A nanobody against an HPr domain-containing protein from Collinsella

The starting design is a nanobody that sits against a largely helical face of its target, an HPr domain-containing protein from Collinsella. All structures and effects described here come from computation, not from experiment.

Target sequence, possibly one domain of the protein: MITISHVILSPQGLHARPIAQLCRCALDHASAIAVATRGNEADARDMVALMGLDARAGDELIITVEGPDEEPCAAAVRELCATAL

Starting nanobody: DVQLVESGGGLVQAGGSLRLSCAASGFTFSRSVMYWGRQAPGKGREWVSGINEDGSSIAYASSVKGRFTISRDNAKNTLYLQMNNLKPEDTALYYCVKFDLDDSSPPYDDDADDYWGQGTQVTVSS

A model of the two together, with the target as the first chain:
């Protein structure tokens, strides 16, 4: 299990584009990706649940990646955070 | 071509209700995640409510939870937003959006990529 902590820098927060990218990443890997903030958690394969986190600029995302390909999956998640969040 | 046409906006007094509709064409509506967004004058865009393909997963922004209800009719290719107990701060251009998860090509951009309509104006007087 790999845990990633990322503070959202994008002024738009966790908006539709990074939600779609995160869901695509989750669907492309065997590992489970969970995204948590402010006491709520969503599976990254559920775009509506990610939207419902209502994460904003300045919020800390705690992202857990667990599975047989967790290393390349977590690397993709880190890249997404750095470029889109 | 994806087309989204919003309707049902108007001028309403605080405490009133409106029902917005979004007629969709040019894509398989029943296989698409949809949401409503809004943009108040001089403000950025914000999400309002989202709904998955069959309506089994629904989310609301905290500012509208308990007052707004999203729904869809896949036989009519139409997305709905029932807005109750409207407040002046709900005044905005409301637009429906298709989530685009699908791609072989790198989609670009920031907010406008999810294919959104021209919007319908909701004005709530105090």
């Amino acid at each position: 299990m790999i845990t990633i902590s990322h503070v959202i820098l994008s002024p738009q927060g966790l908006h539709a584009r990074p939600i779609a990218q995160l869901c695509r990443c989750a669907l492309d890997h065997a590992s489970a990706i969970a995204v948590a903030t402010r006491g709520n958690e969503a599976d990254a394969r559920d775009m509506v649940a990610l939207m419902g986190l209502d994460a904003r600029a300045g919020d800390e995302l705690i992202i857990t990646v667990e599975g047989p390909d967790e290393e390349p999956c977590a690397a993709a998640v880190r890249e997404l955070c750095a470029t889109a969040l | 071509d994806v087309q989204l046409v919003e309707s049902g906006g108007g001028l309403v007094q605080a405490g009133g209700s409106l029902r917005l509709s979004c007629a969709a064409s040019g894509f398989t509506f029943s296989r698409s995640v949809m949401y409503w967004g809004r943009q108040a004058p001089g403000k950025g865009r914000e999400w309002v409510s989202g709904i998955n393909e069959d309506g089994s997963s629904i989310a609301y922004a905290s500012s509208v939870k308990g007052r707004f209800t999203i729904s869809r009719d896949n036989a009519k290719n139409t997305l709905y937003l029932q807005m109750n107990n409207l407040k002046p701060e709900d005044t905005a251009l409301y637009y429906c959006v298709k989530f685009d998860l699908d791609d072989s090509s790198p989609p670009y951009d920031d907010d406008a990529d999810d294919y959104w309509g021209q919007g319908t104006q909701v004005t709530v007087s105090s």

Numbering runs sequentially along each chain, with no antibody scheme applied. The nanobody's Val33 and Tyr35 in CDR1, Trp47 in the framework, and Ser57 and Ala59 in CDR2 cover a mostly nonpolar patch around the target's Met47, Val48 and Met51. Trp47 also hydrogen-bonds to the target's Asp54. From CDR3, Phe99 and Leu101 reach between that patch and the target helix bearing Ala16, Ala20 and Arg24, while Asp109 and Asp113 form salt bridges with the target's Arg17. Each design is made from the best so far, the incumbent, and is compared with it.

The first design has proline in place of Ser57 and glutamate in place of both Asp110 and Asp114. The predicted effect is strongly negative, and no reliable pose emerges. Ser57 normally rests against the target's Val48, while the two aspartates only skirt the interface. Proline may strain CDR2, but its effect cannot be separated from that of the longer acids.

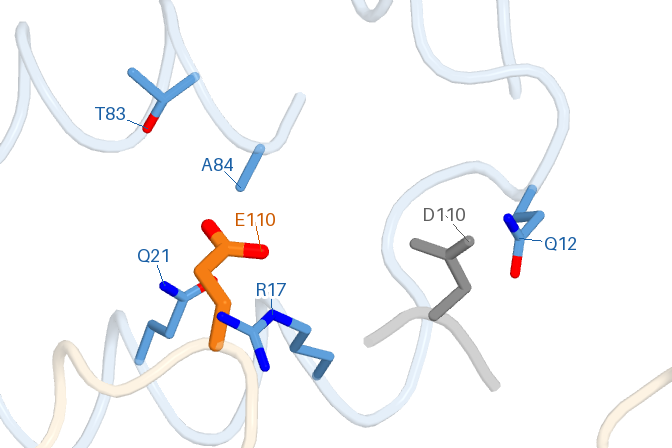
Glutamate in place of Asp110, laid onto the earlier pose near the target's Gln12 and Arg17, with the old side chain gray, the new one orange and target residues blue. In every panel, a dashed line is a polar contact in that particular model; the text follows the consensus of the predictions, so the two can differ.

Threonine in place of Ile58, with asparagine in place of both Phe99 and Asp111, is expected to give a weaker binder. Phe99 lies against the target's Ala16, Ile19, Met47 and Met51, whereas asparagine retains only Met47. The other two positions remain marginal, so the likeliest cause is a polar amide in a hydrophobic site.

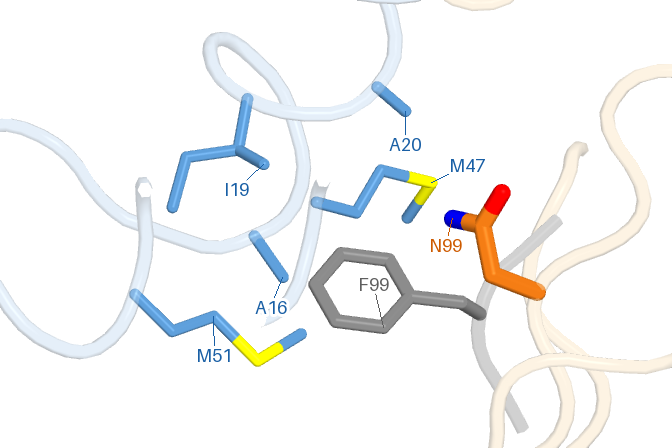
Asparagine in place of Phe99, with the target's Ala16, Ile19, Met47 and Met51.

Glycine in place of Ala59 and valine in place of Leu101 are together predicted to be damaging. The shorter valine keeps the target's Ala20 and Met47 but loses Cys23 and Arg24, including the backbone hydrogen bond to Arg24. Glycine lacks the methyl group that met the target's Val48, and the nanobody's Trp47 parts from Asp54. Either truncation could loosen the fit.

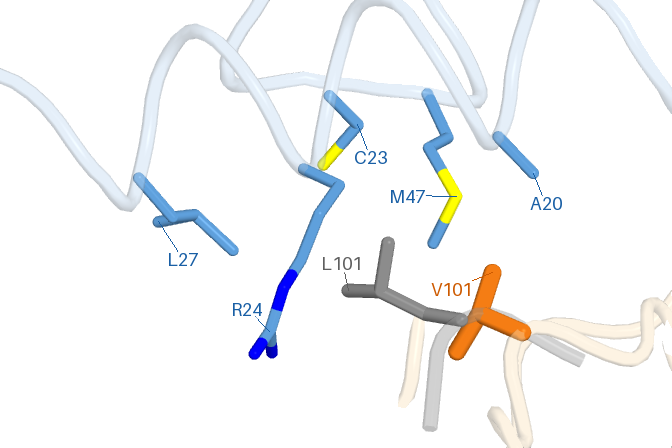
Valine in place of Leu101, among the target's Ala20, Cys23, Arg24 and Met47.

With tyrosine in place of Phe99 and asparagine in place of Asp110, the predicted effect is negative. Tyrosine keeps most of the phenylalanine's partners but loses the target's Ile19, and its hydroxyl may be unwelcome in such nonpolar surroundings. Asn110 makes no lasting contact, and the nanobody's Trp47 again loses the target's Asp54.

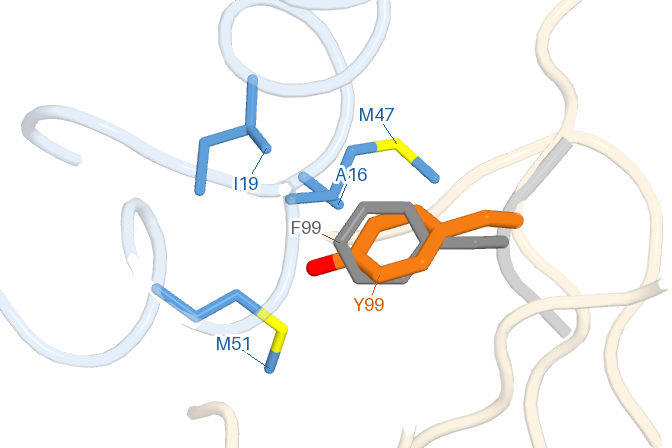
Tyrosine in place of Phe99, beside the target's Ala16, Ile19, Met47 and Met51.

The next design carries tyrosine in place of Asp102, proline in place of Asp103 and glutamine in place of Asp114. It is predicted to be tolerated, with no net gain. Tyr102 settles against the target's Arg24 and hydrogen-bonds to Asp28, Gln114 meets the target's Ala16, and Pro103 has no regular partner. These added contacts do not translate into an advantage, and the starting design remains the incumbent.

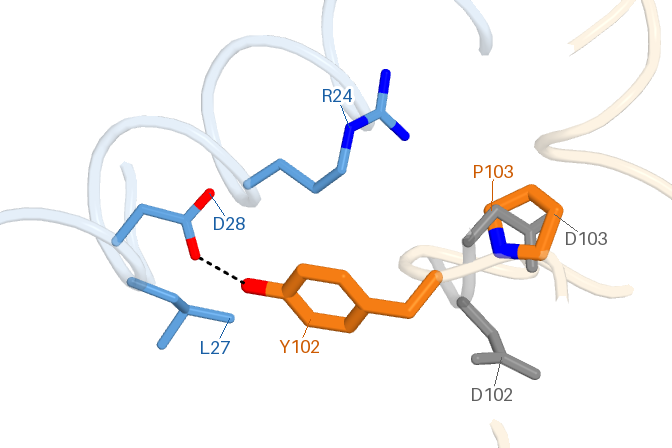
Tyrosine in place of Asp102 and proline in place of Asp103, near the target's Arg24, Leu27 and Asp28.

Proline in place of both Asp103 and Ser105 is expected neither to help nor to hurt. Pro103 now lies against the target's Arg17, which Pro105 brushes. The backbone hydrogen bond to Arg17 passes from the nanobody's Asp109 to its Ser104, and Asp102 gains a salt bridge with the target's Arg24. CDR3 appears able to trade one arrangement for another.

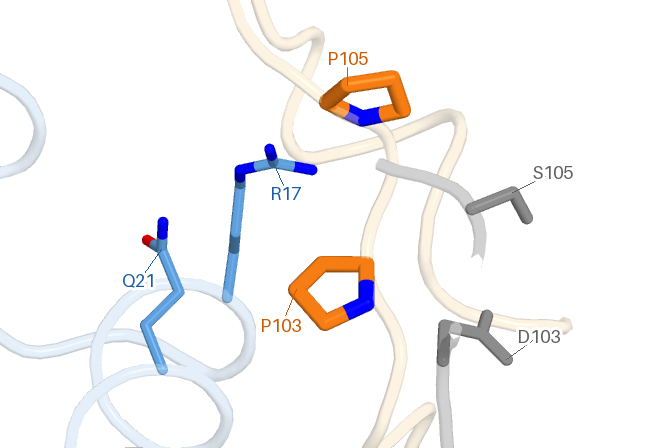
Proline in place of Asp103 and Ser105 near the target's Arg17 and Gln21, with the old binder laid onto the new pose.

A design with proline in place of Ala59, glutamate in place of Asp110 and asparagine in place of Asp111 is expected to be a much weaker binder. It cannot be placed on the target with confidence. Of the original residues, only Ala59 has a firm contact, with the target's Val48. Proline removes a backbone hydrogen-bond donor and may distort this strand, though Glu110 is also a suspect.

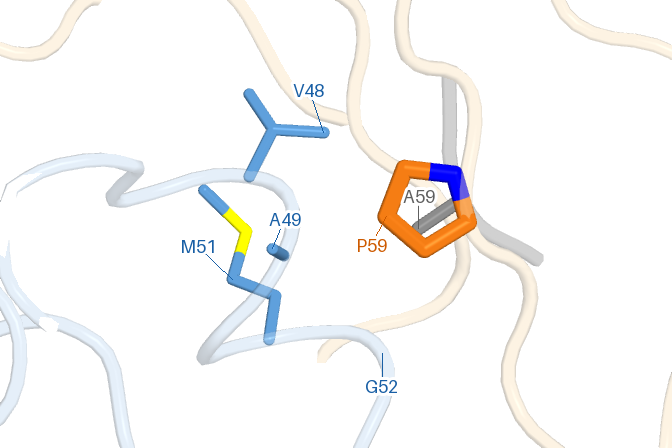
Proline in place of Ala59, near the target's Val48, Met51 and Gly52.

Tryptophan in place of Ser57, together with glutamate in place of Asp110, is predicted to be severely damaging, and the pose is again uncertain. An indole may be too large for the space beside the target's Val48. Glu110, however, is common to all the designs so far that lack a dependable pose, which the slight contacts of Asp110 do not explain.

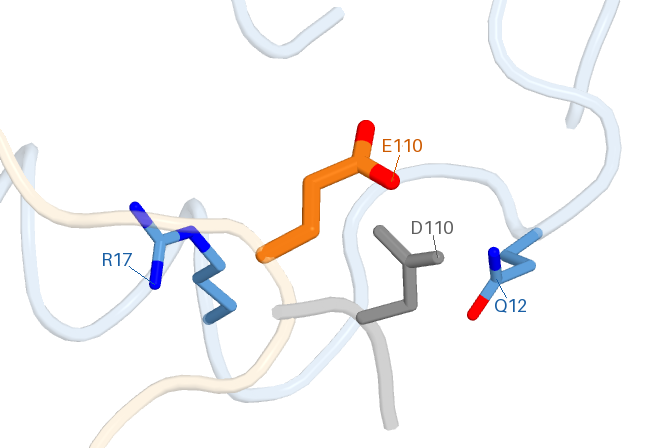
Glutamate in place of Asp110, laid onto the earlier pose beside the target's Gln12 and Arg17.

Glutamine in place of Asn52 and valine in place of Asp110 are expected to hurt. Gln52 reaches the target's Val48 and hydrogen-bonds to Asp46, and the nanobody's Ser62 gains hydrogen bonds to the target's Asp54. Val110 gives up only glancing contacts. These changes offer no clear reason for the decline.

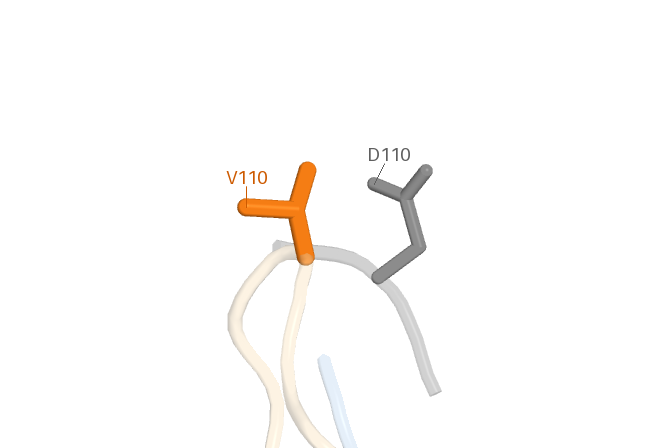
Valine in place of Asp110, with the old binder laid onto the new pose and no target residue close enough to draw.

For glutamate in place of Asp109 and alanine in place of Asp110, the predicted effect is neutral. Neither new residue holds a contact, so the salt bridge and backbone hydrogen bond between position 109 and the target's Arg17 disappear. That pairing seems dispensable, perhaps because other CDR3 acids lie nearby.

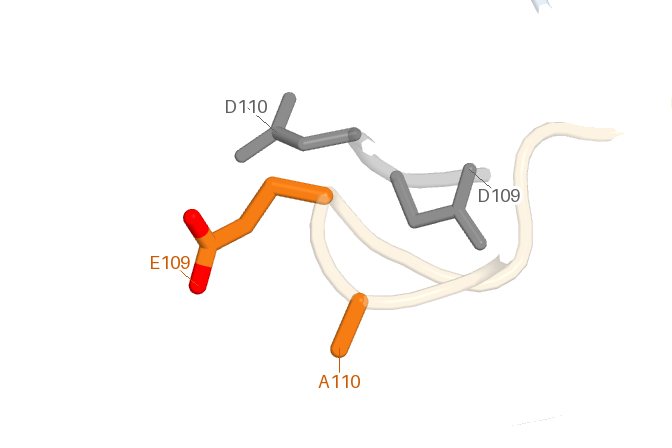
Glutamate in place of Asp109 and alanine in place of Asp110, with the old binder laid onto the new pose and no target residue within drawing range.

Glutamate in place of Gly50 with glycine in place of Leu101 is predicted to be highly damaging and yields no trustworthy pose. Glycine removes the side chain that spans the target's Ala20, Cys23, Arg24 and Met47. Glutamate adds bulk and charge in CDR2, close to the target's Val48 and Met51. Either could disrupt the hydrophobic center.

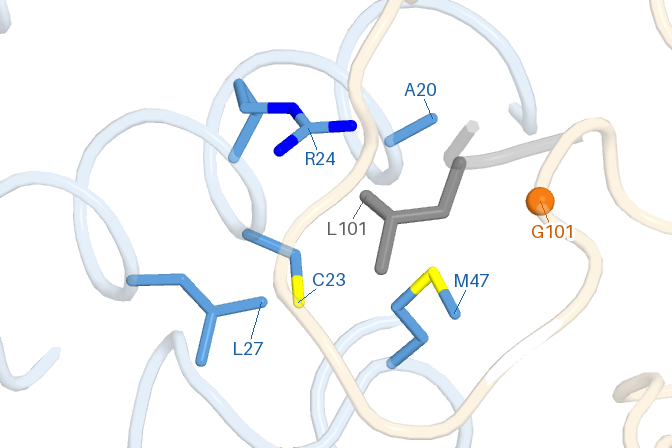
Glycine in place of Leu101, laid onto the earlier pose among the target's Ala20, Cys23, Arg24 and Met47.

The design with glutamate in place of Leu101 and phenylalanine in place of Tyr108 is expected to be a weaker binder. Glu101 only grazes the target's Arg24 and Met47 and forms no salt bridge, suggesting that this site needs nonpolar bulk despite the nearby arginine. Phe108 gains a backbone hydrogen bond to the target's Arg17, but the nanobody's Trp47 loses Asp54.

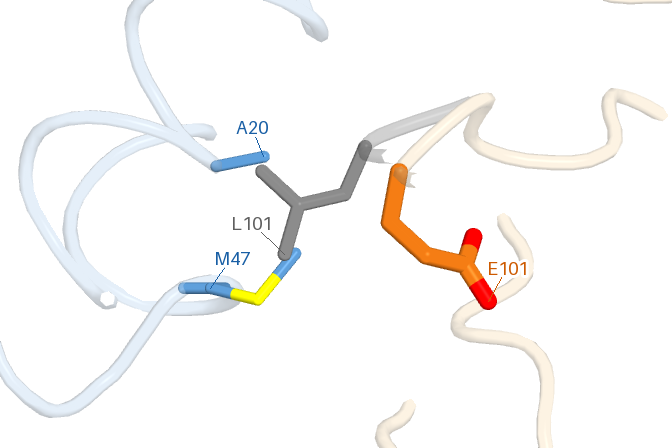
Glutamate in place of Leu101 near the target's Ala20 and Met47, with the old binder laid onto the new pose.

Leucine in place of Phe99, with tyrosine in place of both Asp102 and Asp113, is predicted to be advantageous, and this design becomes the incumbent. Leu99 keeps the target's Ala16 and Met47 but not Ile19 or Met51, so nonpolar character may matter more here than reach. Tyr102 lies against the target's Arg24, and Tyr113 exchanges a salt bridge for close contact with Arg17 and Ala20. Covering the aliphatic stems of the arginines is a plausible benefit, although no single substitution can be credited.

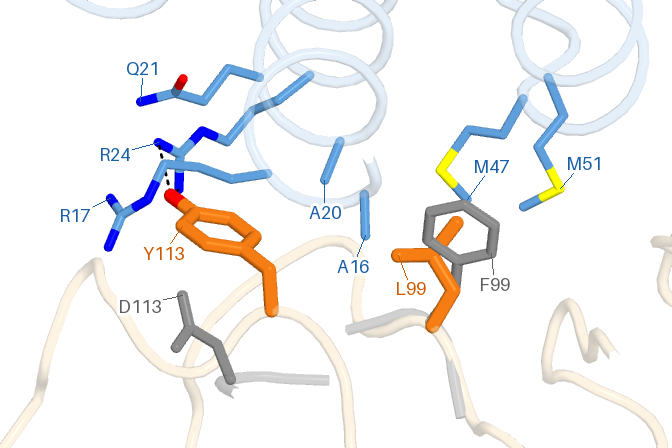
Leucine in place of Phe99 and tyrosine in place of Asp113, with the target's Ala16, Arg17, Ala20 and Met47.

Arginine in place of Tyr35 and tyrosine in place of Leu101 are expected to hurt badly. Arg35 still meets the target's Met51 but brings a charge to a nonpolar patch. Tyr101 reaches the target's Leu27 while losing Arg24, and the neighboring Tyr102 loses Arg24 too. The larger ring may displace this part of CDR3.

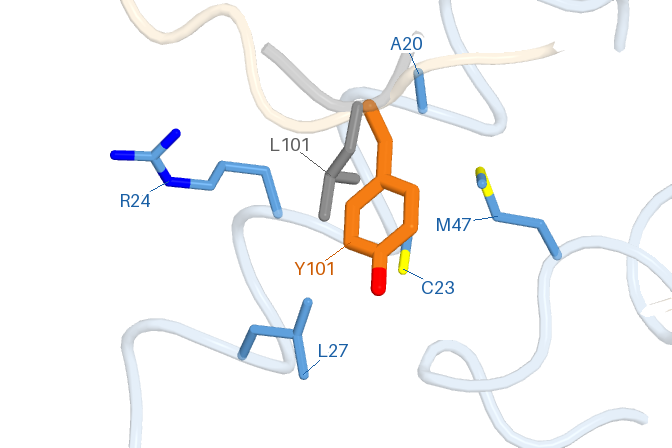
Tyrosine in place of Leu101, among the target's Ala20, Cys23, Arg24, Leu27 and Met47.

With glutamine in place of Asp110 and asparagine in place of Tyr113, the predicted effect is positive, and both substitutions pass into a new incumbent. Asn113 keeps the target's Arg17 and Ala20 and adds Ala16, so an aromatic ring seems unnecessary there. Position 110 loses the backbone hydrogen bond to Arg17 that it had acquired in the previous incumbent, while Leu101 recovers one to the target's Arg24. The smaller amide may let the loop sit more snugly.

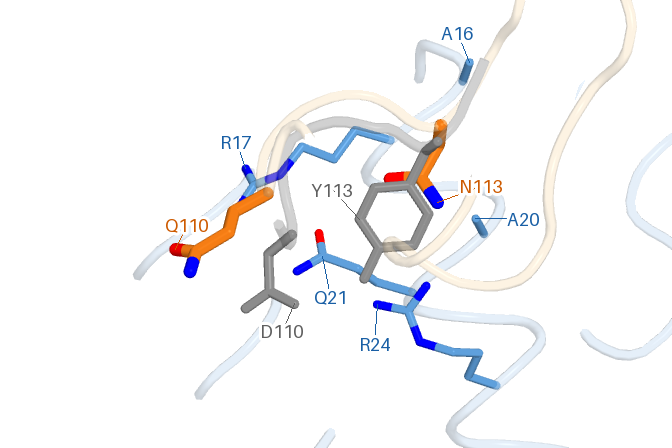
Asparagine in place of Tyr113 and glutamine in place of Asp110, near the target's Ala16, Arg17 and Ala20.

Valine in place of Ile51, leucine in place of Ile58 and glutamate in place of Asp111 are expected to make a far weaker binder. The two CDR2 positions stay at the fringe of the target's Val48. Asp111, by contrast, forms a salt bridge with the target's Arg17 in the incumbent, and the longer glutamate scarcely reaches that partner. This is the visible loss, though the CDR2 substitutions could also disturb the nanobody's own fold.

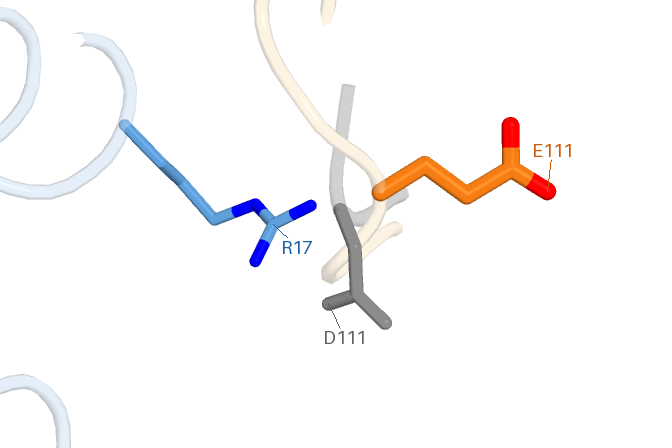
Glutamate in place of Asp111, beside the target's Arg17.

Isoleucine in place of Val33, glycine in place of Ala59 and glutamine in place of Tyr102 have a strongly negative predicted effect, leaving no credible pose. Isoleucine may crowd the target's Met47, glycine may loosen the strand beside Val48, and glutamine removes the ring that covered Arg24. Their shares cannot be told apart.

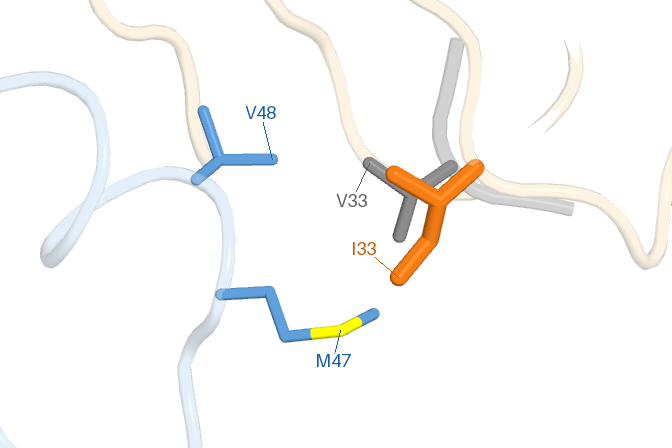
Isoleucine in place of Val33, near the target's Met47 and Val48.

Proline in place of Asp103, aspartate in place of Ala112 and threonine in place of Asp114 are expected to help, and the design becomes the incumbent. Asp112 forms a salt bridge with the target's Arg17 where alanine had no partner, and the nanobody's Ala59 closes onto Val48. Pro103 gives up a salt bridge to the target's Arg24, and Thr114 eases away from Ala16. The new ion pair is a plausible contributor, but it is not tested alone.

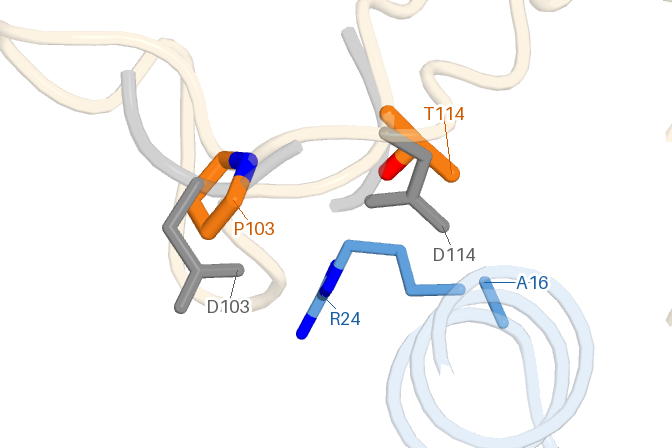
Threonine in place of Asp114 and proline in place of Asp103, with the target's Ala16 and Arg24.

This is the best design overall, with a confidently modelled interface, and it is expected to be a much stronger binder than the start. All the retained substitutions lie in CDR3: Leu99, Tyr102, Pro103, Gln110, Asp112, Asn113 and Thr114.

Final nanobody: DVQLVESGGGLVQAGGSLRLSCAASGFTFSRSVMYWGRQAPGKGREWVSGINEDGSSIAYASSVKGRFTISRDNAKNTLYLQMNNLKPEDTALYYCVKLDLYPSSPPYDQDDNTYWGQGTQVTVSS

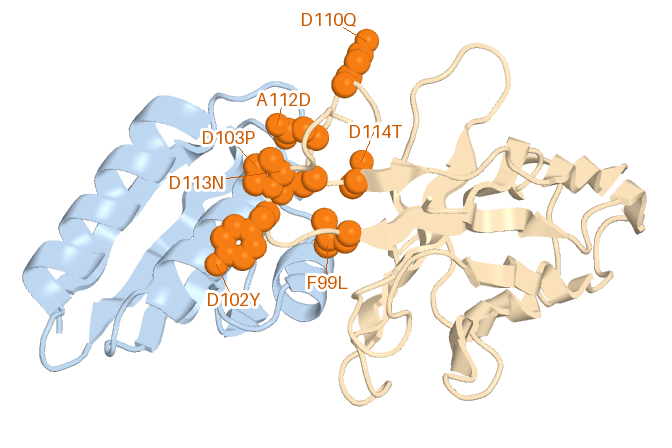
The whole final complex, with the target pale blue, the binder pale orange and the side chains that differ from the start as orange spheres.

The predictions favor a nonpolar center, with the nanobody's Val33, Tyr35 and Trp47 covering the target's Met47 and Met51, and small residues at 57 and 59 against its Val48. They favor leucine at 99, beside the target's Ala16 and Met47, and leucine at 101, against its Cys23, Arg24, Leu27 and Met47. At the rim, the preferred arrangement sets Tyr102 along the target's Arg24 and surrounds its Arg17 with the short side chains of Asp111, Asp112 and Asn113 and the backbone of Gln110. Individual salt bridges there appear exchangeable, and extra contacts alone promise no gain.

The predictions disfavor designs with polar groups at 99, any of the tested replacements for Leu101, charge at 35 or 50, proline or tryptophan at 57, proline or glycine at 59, and glutamate at 110 or 111. Because every substitution is tested alongside others, these preferences are inferences from combinations.